# A nanobody against a bacterial thioredoxin family protein

The nanobody covers a surface of helices and loops on its target, a bacterial thioredoxin family protein, where hydrophobic side chains and exposed backbone lie among several basic residues. All structures and effects described here come from a model's assessment of the interface, not from measurement.

Target sequence: MLFRKKEENNENKNTRIKVLGSGCSKCNELEKNTKEVLKDLNIDEEVAHIKDFKEIMKYGVMTTPVLLVDEKILVSGRVPNIKELKELIQENI

Starting nanobody: EVQLVESGGGLVKPGGSLRLSCAASGFTINGNPVAWFRQAPGKEREFVSAIGPGGEKDYADSVKGRFTISRDNAKNSLYLQMNSLRAEDTAVYYCAALIRINDDFYKFYWGQGTLVTVSS

Co-folded model of the target and the binder:
Amino acid sequence: MLFRKKEENNENKNTRIKVLGSGCSKCNELEKNTKEVLKDLNIDEEVAHIKDFKEIMKYGVMTTPVLLVDEKILVSGRVPNIKELKELIQENI
Amino acid sequence: EVQLVESGGGLVKPGGSLRLSCAASGFTINGNPVAWFRQAPGKEREFVSAIGPGGEKDYADSVKGRFTISRDNAKNSLYLQMNSLRAEDTAVYYCAALIRINDDFYKFYWGQGTLVTVSS
């Protein structure tokens, strides 16, 4: 593993699905649940977790955690259960 | 109660300077991410500059070298020094902070804005 410490690169800017949030357990839970839903729906998309608060501030969101799909806010300030998250993602992907 | 109050906006000629201020109350600026955003007529609100919790500064490419963000922890205030102003800098400028509201969530707080007009 030649680049073990490299966690972020330019692909994050092009990723359709983003989780915004820094250092919080709910932010990590949202990311985990989102990845699980994508697997369940057989959707081959990457999830970028944006943790740098300067980058998060650029989105101008009202709260964290946030789930974005194609720059639209699907979730803000909460972590939906798997059933609700599936519905939200299906309607917007 | 968290409040952010911007001041220092006004009319200035191209090439001129203005210093914007943002007085914060209900939280301490030190240790919280704070930023300036702006919104020109008919456009979406856009990032201008930020200071992170560790004091690191960032700027939008369009303002680098012309604008300087700073804070004064004793006065609990955020500043934006704007030099070499251009017509395209005309906008309402907003102060913002990202504040932890509990163990799991952060919230953005916004001021009401101060108008900067750059015009001959």

Numbering is sequential along each chain and follows no antibody scheme. Initially, the binder's CDR1, CDR2 and framework meet the target helix bearing F53, K54, M57 and K58. CDR3 pairs with the backbone of target M62 and T64 and reaches S25 and K26. Each candidate is built from, and compared with, the best design so far, called the baseline.

## CDR3 along the target backbone

The first candidate changes V to M at position 34 and Y to S at position 106. Binder V34 grazes target M57, while Y106 hydrogen-bonds to target T64 through its backbone. Predicted binding is essentially unchanged, and the baseline stays. M34 remains peripheral and S106 keeps the bond between backbones, suggesting that the tyrosine ring is dispensable.

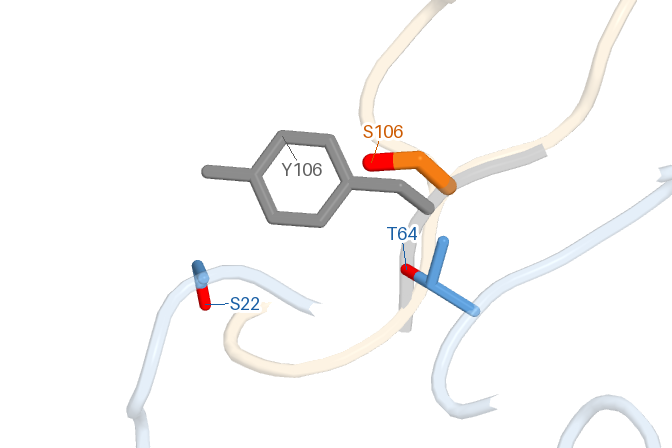
Y to S at position 106, with the old side chain gray, the new one orange, and target S22 and T64 blue. Dashes in these pictures mark polar contacts in a single prediction; the discussion ignores those that don't recur across predictions.

The next combines P to F at position 53, F to Y at position 105 and F to R at position 108. Binder P53 rests on target F53, F105 on target K26, P65, G77 and R78, and F108 on target M57 and G60 to M62. This is a poorer predicted binder and is discarded. The model cannot place it reliably, so contacts offer no explanation, although a charge at the largely nonpolar site of position 108 is a plausible cost.

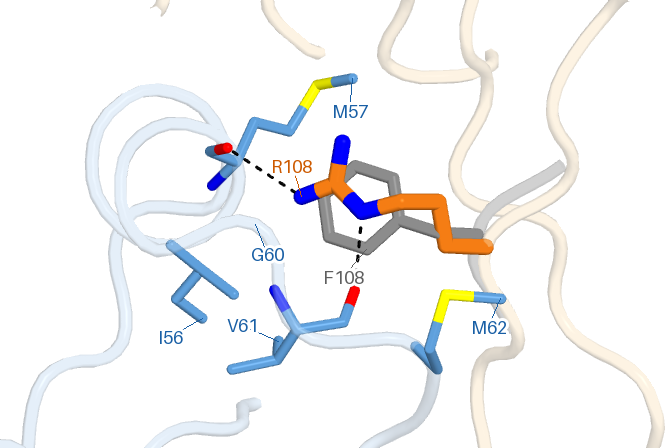
F to R at position 108, with target I56, M57 and G60 to M62.

L to E at position 98 comes with Y to A at position 106. Binder L98 only brushes target F53 and M57, and Y106 pairs with the backbone of target T64. Predicted binding is improved, and both mutations enter the baseline. E98 hydrogen-bonds to target S22 and lies against F53, A106 retains the backbone pairing, and binder D103 gains bonds to target S25. Glutamate may suit this spot because its carbon chain can meet the ring while its tip reaches a polar partner, but its effect is not isolated.

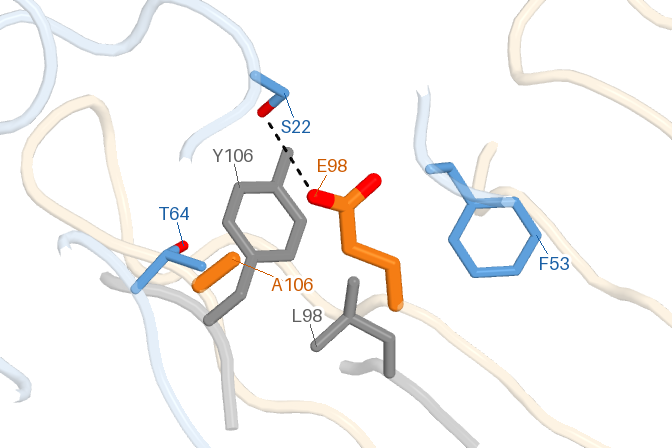
Y to A at position 106 and L to E at position 98, with target S22, F53 and T64.

Another candidate changes R to K at position 100 and F to D at position 105. Binder R100 hydrogen-bonds to target S22, and F105 now lightly contacts target C24, T64 and P65. By the model, the candidate is less likely to bind, and it is set aside. No dependable complex emerges; losing either arginine's reach or phenylalanine's nonpolar surface could be responsible.

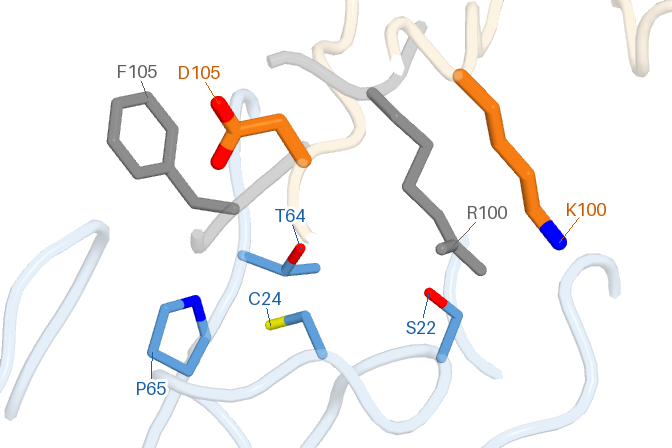
F to D at position 105 and R to K at position 100, with target S22, C24, T64 and P65.

## Around target F53 and K54

P to F at position 33 is paired with D to E at position 58. Binder P33 lies against target F53, and D58 forms a salt bridge with target K54. The candidate is about as likely to bind, by the model, and is not adopted. Both contacts survive, which may explain the tie, although E58 also approaches the like charge of target D52.

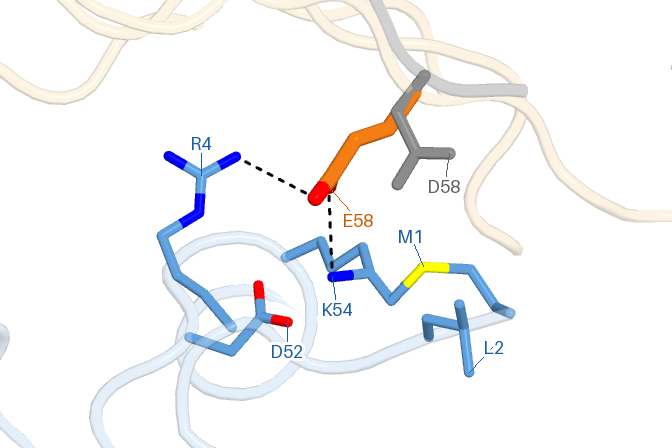
D to E at position 58, with target residues including D52 and K54.

The following candidate changes P to W at position 33, A to Y at position 50 and D to F at position 103. Binder P33 contacts target F53, A50 grazes it, and the D103 backbone bonds to target S25. Predicted binding is reduced, so the baseline holds. W33 and Y50 both meet target F53, but F103 merely skims target C24, and the bonds to S25 and from binder E98 to target S22 disappear. The added aromatic surface apparently does not repay those losses.

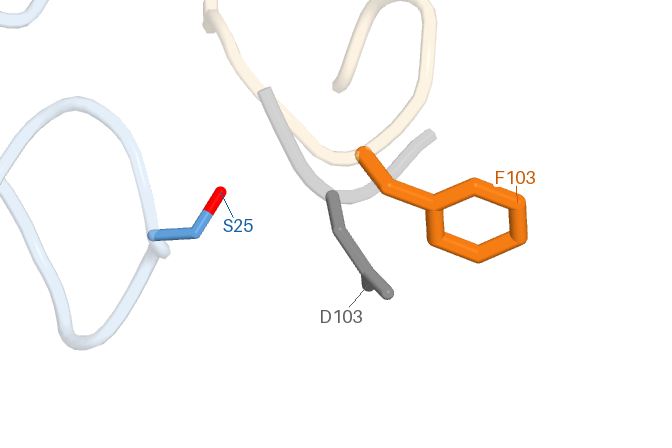
D to F at position 103, with target S25.

## The site between target M57 and T64

D to S at position 58 accompanies F to R at position 108. Binder D58 pairs with target K54, while F108 sits among target F53, I56, M57 and M62 to T64. The result is a far poorer predicted binder and is dropped. Its placement is uncertain. Both candidates with R108 fare badly, consistent with a penalty for burying charge, but this one also removes a salt bridge.

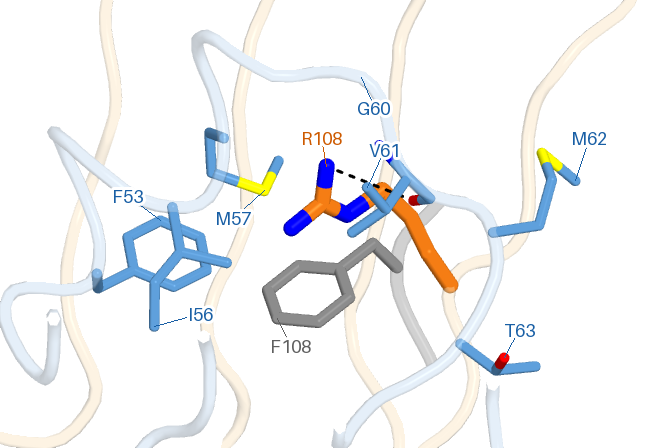
F to R at position 108, with target F53, I56, M57 and G60 to T63.

Next come D to G at position 104 and F to H at position 108. Binder D104 leans on target K26, and F108 fills the site beside target M57 while pairing with the M62 backbone. This candidate is more likely to bind, by the model, and becomes the baseline. H108 keeps that pairing, contacts target I56, M57 and M62, and adds a hydrogen bond to the V61 backbone. G104 makes only light contact, and binder F105 gains target R78, although E98 and D103 lose their hydrogen bonds. Histidine's polar ring, glycine's flexibility or both may account for the gain.

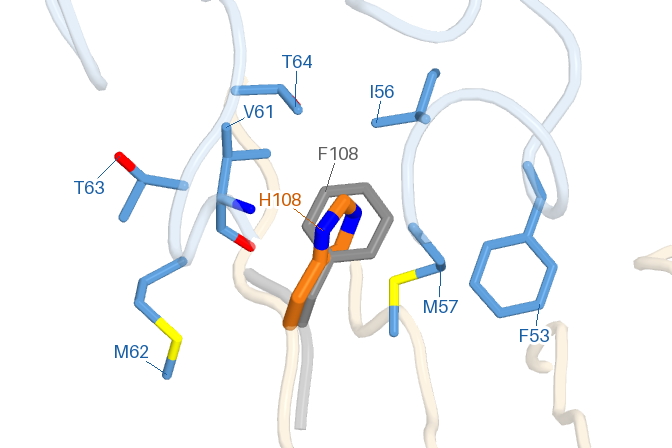
F to H at position 108, with target F53, I56, M57 and V61 to T64.

The same sites then change from G to W at position 104 and H to Y at position 108. Binder G104 skims target C24, K26 and C27, and H108 bonds to the backbone of target V61. Predicted binding stays about level, and neither mutation is kept. Y108 hydrogen-bonds to target T64 instead, W104 rests on target K26, and binder F105 loses target R78. Another ring with a polar group may therefore serve at position 108, though the two mutations could offset each other.

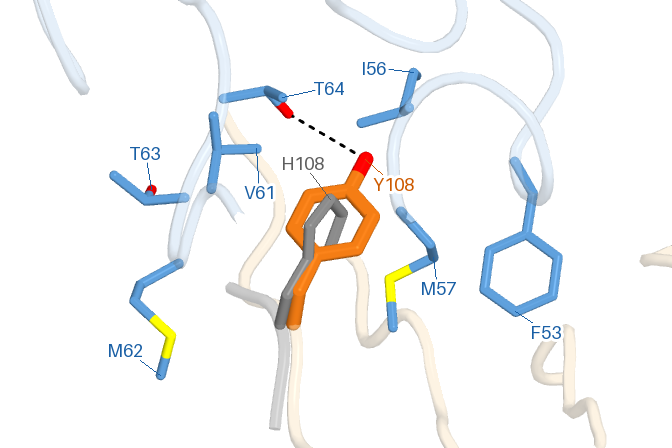
H to Y at position 108, with target F53, I56, M57 and V61 to T64.

## The base and tip of CDR3

A to Y at position 96 is combined with Y to V at position 109. Both original residues lightly touch target M57, and A96 also grazes target F53. The model rates this candidate less likely to bind, leaving the baseline in place. Y96 presses against target F53 and M57, but V109 has no lasting contact, binder E98 leaves F53, and H108 loses target I56 and its bond to V61. Bulk at the loop's base may displace its neighbors, or Y109 may have supported the loop.

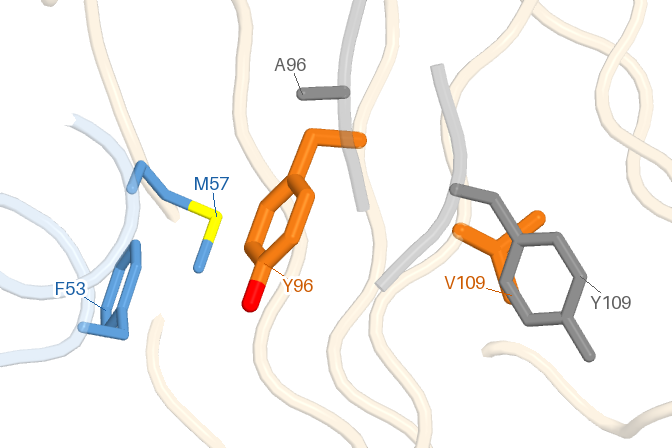
A to Y at position 96 and Y to V at position 109, with target F53 and M57.

At the tip, the mutations are D to L at position 103 and G to E at position 104, replacing residues that brush target K26 and its neighbors. Predicted binding is reduced, and both are discarded. L103 remains marginal, E104 meets target K26, and binder E98 and R100 gain bonds to target S22. These contacts do not explain the decline.

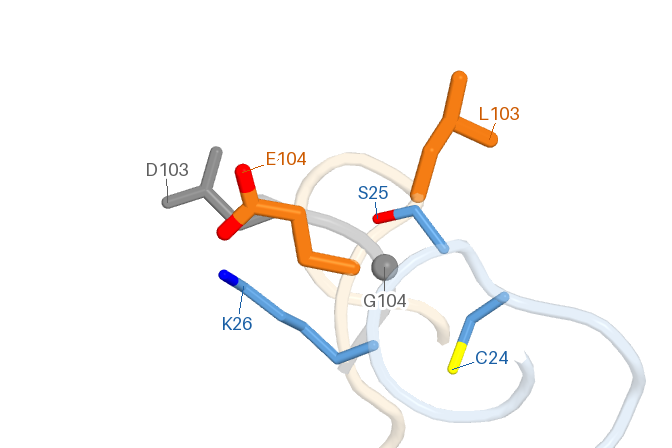
G to E at position 104 and D to L at position 103, with target C24, S25 and K26.

## CDR1 and CDR3 across the target face

One candidate changes P to N at position 33 and K to H at position 107. Binder P33 sits against target F53, while K107 lies at the edge of target M62 and T63. It is a better predicted binder and is carried forward. The new residues contact much the same surface, but binder E98 and R100 now bond to target S22, and R100 meets target C24. The benefit may be indirect, through loop positioning, although similar S22 bonds did not rescue the preceding candidate.

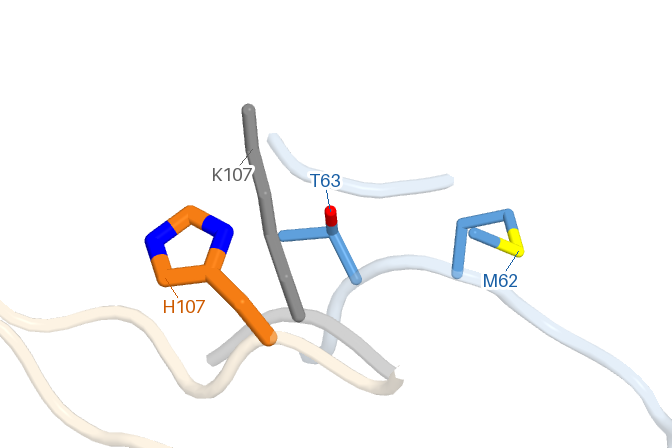
K to H at position 107, with target M62 and T63.

N to L at position 33 is then joined by A to Q at position 97. Binder N33 contacts target F53, and A97 grazes target F53 and M57. Predicted binding is sharply reduced, so the baseline is retained. L33 still meets F53, Q97 finds no stable partner on the target, and the newly gained contacts of binder E98 and R100 vanish. A larger residue at position 97 may disturb the start of CDR3, though L33 could contribute.

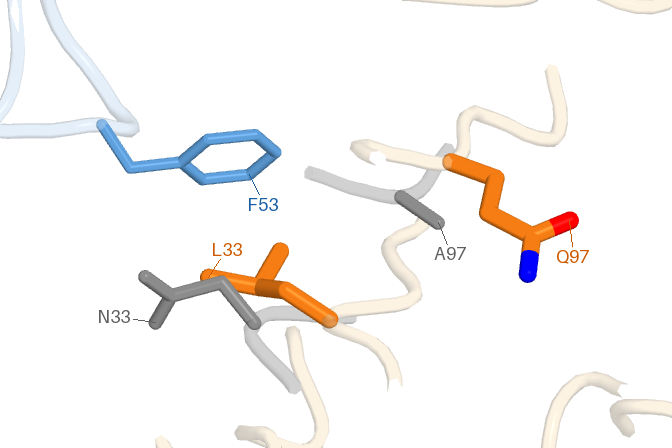
N to L at position 33 and A to Q at position 97, with target F53.

A further pair is A to R at position 35 and D to L at position 103. Binder A35 lies against target F53, and D103 just reaches target K26. By the model, this candidate is far less likely to bind, and it is rejected. No reliable arrangement is predicted. A long, charged arginine probably fits badly where a methyl group meets the ring, but L103 also appeared in an earlier losing candidate.

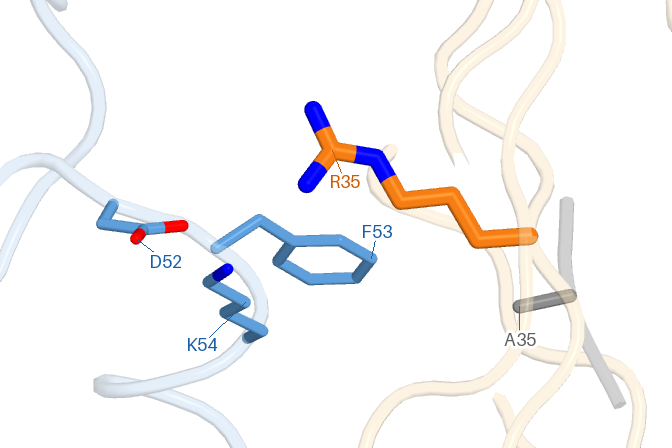
A to R at position 35, with target D52, F53 and K54.

## CDR2 beside the target helix

Three mutations come together: N to G at position 30, G to Y at position 52 and D to E at position 58. Binder N30 and G52 have no persistent target contact, while D58 forms the salt bridge with target K54. Predicted binding is improved, and all three join the baseline. Y52 and binder A50 now lie against target F53. E58 keeps the bridge and rests along K54, despite nearby target D52, and G30 stays out of contact. Because E58 appeared earlier without a gain, fuller enclosure of F53 is an attractive explanation, though an unproven one.

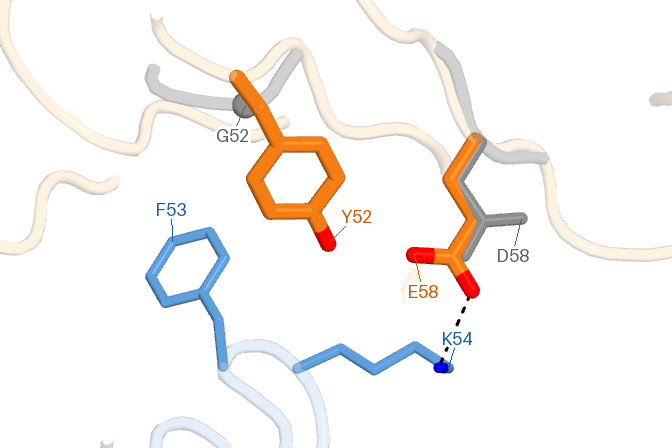
D to E at position 58 and G to Y at position 52, with target F53 and K54.

## The ring side chains of CDR3

F to Y at position 105 is paired with H to F at position 108. Binder F105 contacts target K26, T63, P65, G77 and R78, while H108 meets target M57 and M62 and bonds to V61. This poorer predicted binder is not retained. Y105 loses target T63, and F108 spreads across more surface but cannot make the V61 bond. Hydrogen bonds from binder G104 to target K26 and from H107 to target T63 also disappear, suggesting that broader packing does not replace these polar contacts.

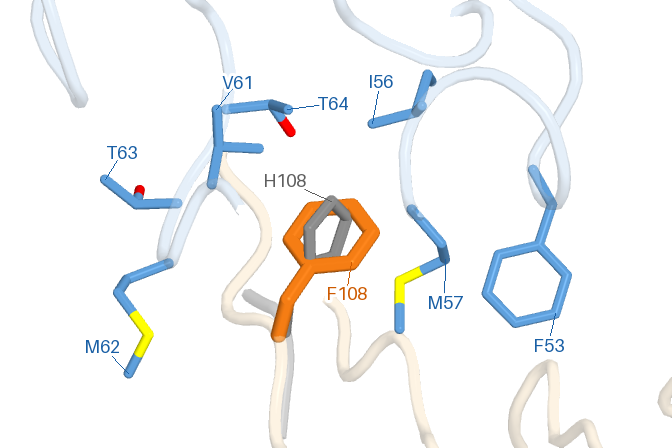
H to F at position 108, with target F53, I56, M57 and V61 to T64.

Another candidate changes A to F at position 97, F to I at position 105 and H to F at position 108. Binder A97 brushes target M57, F105 occupies the patch around target P65, and H108 bonds to target V61. Predicted binding is greatly reduced, and the baseline stands. F97 makes no sustained contact, I105 reaches only target K26 and G77, and F108 again lacks the V61 bond. Binder R100, G104 and H107 each lose a hydrogen bond, which suggests a disturbance along CDR3 that cannot be assigned to one mutation.

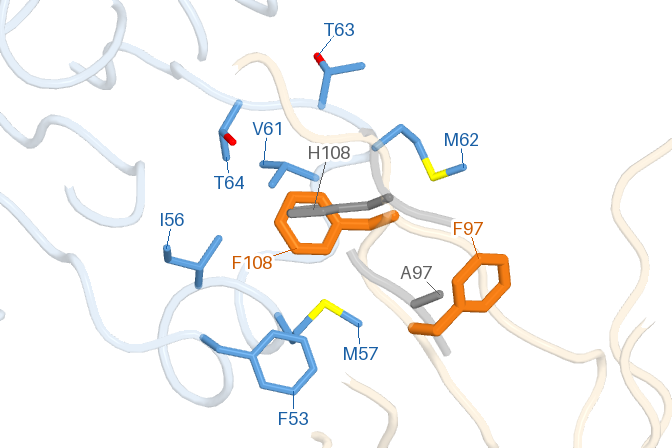
H to F at position 108 and A to F at position 97, with target F53, I56, M57 and V61 to T64.

## The whole interface

The best design is the baseline that acquired G30, Y52 and E58, and it also carries N33, E98, G104, A106, H107 and H108. It is a far better predicted binder than the start, with a confidently modelled interface.

Final nanobody: EVQLVESGGGLVKPGGSLRLSCAASGFTIGGNNVAWFRQAPGKEREFVSAIYPGGEKEYADSVKGRFTISRDNAKNSLYLQMNSLRAEDTAVYYCAAEIRINDGFAHHYWGQGTLVTVSS

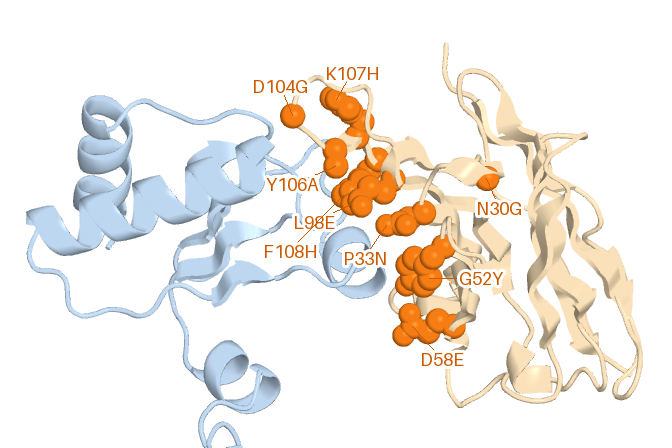
The final complex, with the target pale blue, the binder pale orange and side chains that differ from the start as orange spheres.

The predictions favor surrounding target F53 with small binder residues at positions 35 and 50, an aromatic ring at 52, and N33 and E98. An acidic residue at 58 pairs with target K54, while framework F47 rests on that lysine and F37 and W110 cover target M57.

In CDR3, they favor long polar side chains, E98 and R100, reaching target S22, and phenylalanine at 105 against the patch around target P65. Binder positions 104, 106 and 108 pair with the backbone of target K26, T64 and M62, respectively, and small residues suffice at the first two. H107 bonds to target T63, and position 108 appears to suit a ring that can hydrogen-bond, such as histidine or possibly tyrosine.

The predictions disfavor candidates with arginine at 35 or 108, larger residues at 96 or 97, hydrophobic residues at 103, or replacements for F105. Because every candidate combines mutations, these preferences remain inferences about individual positions.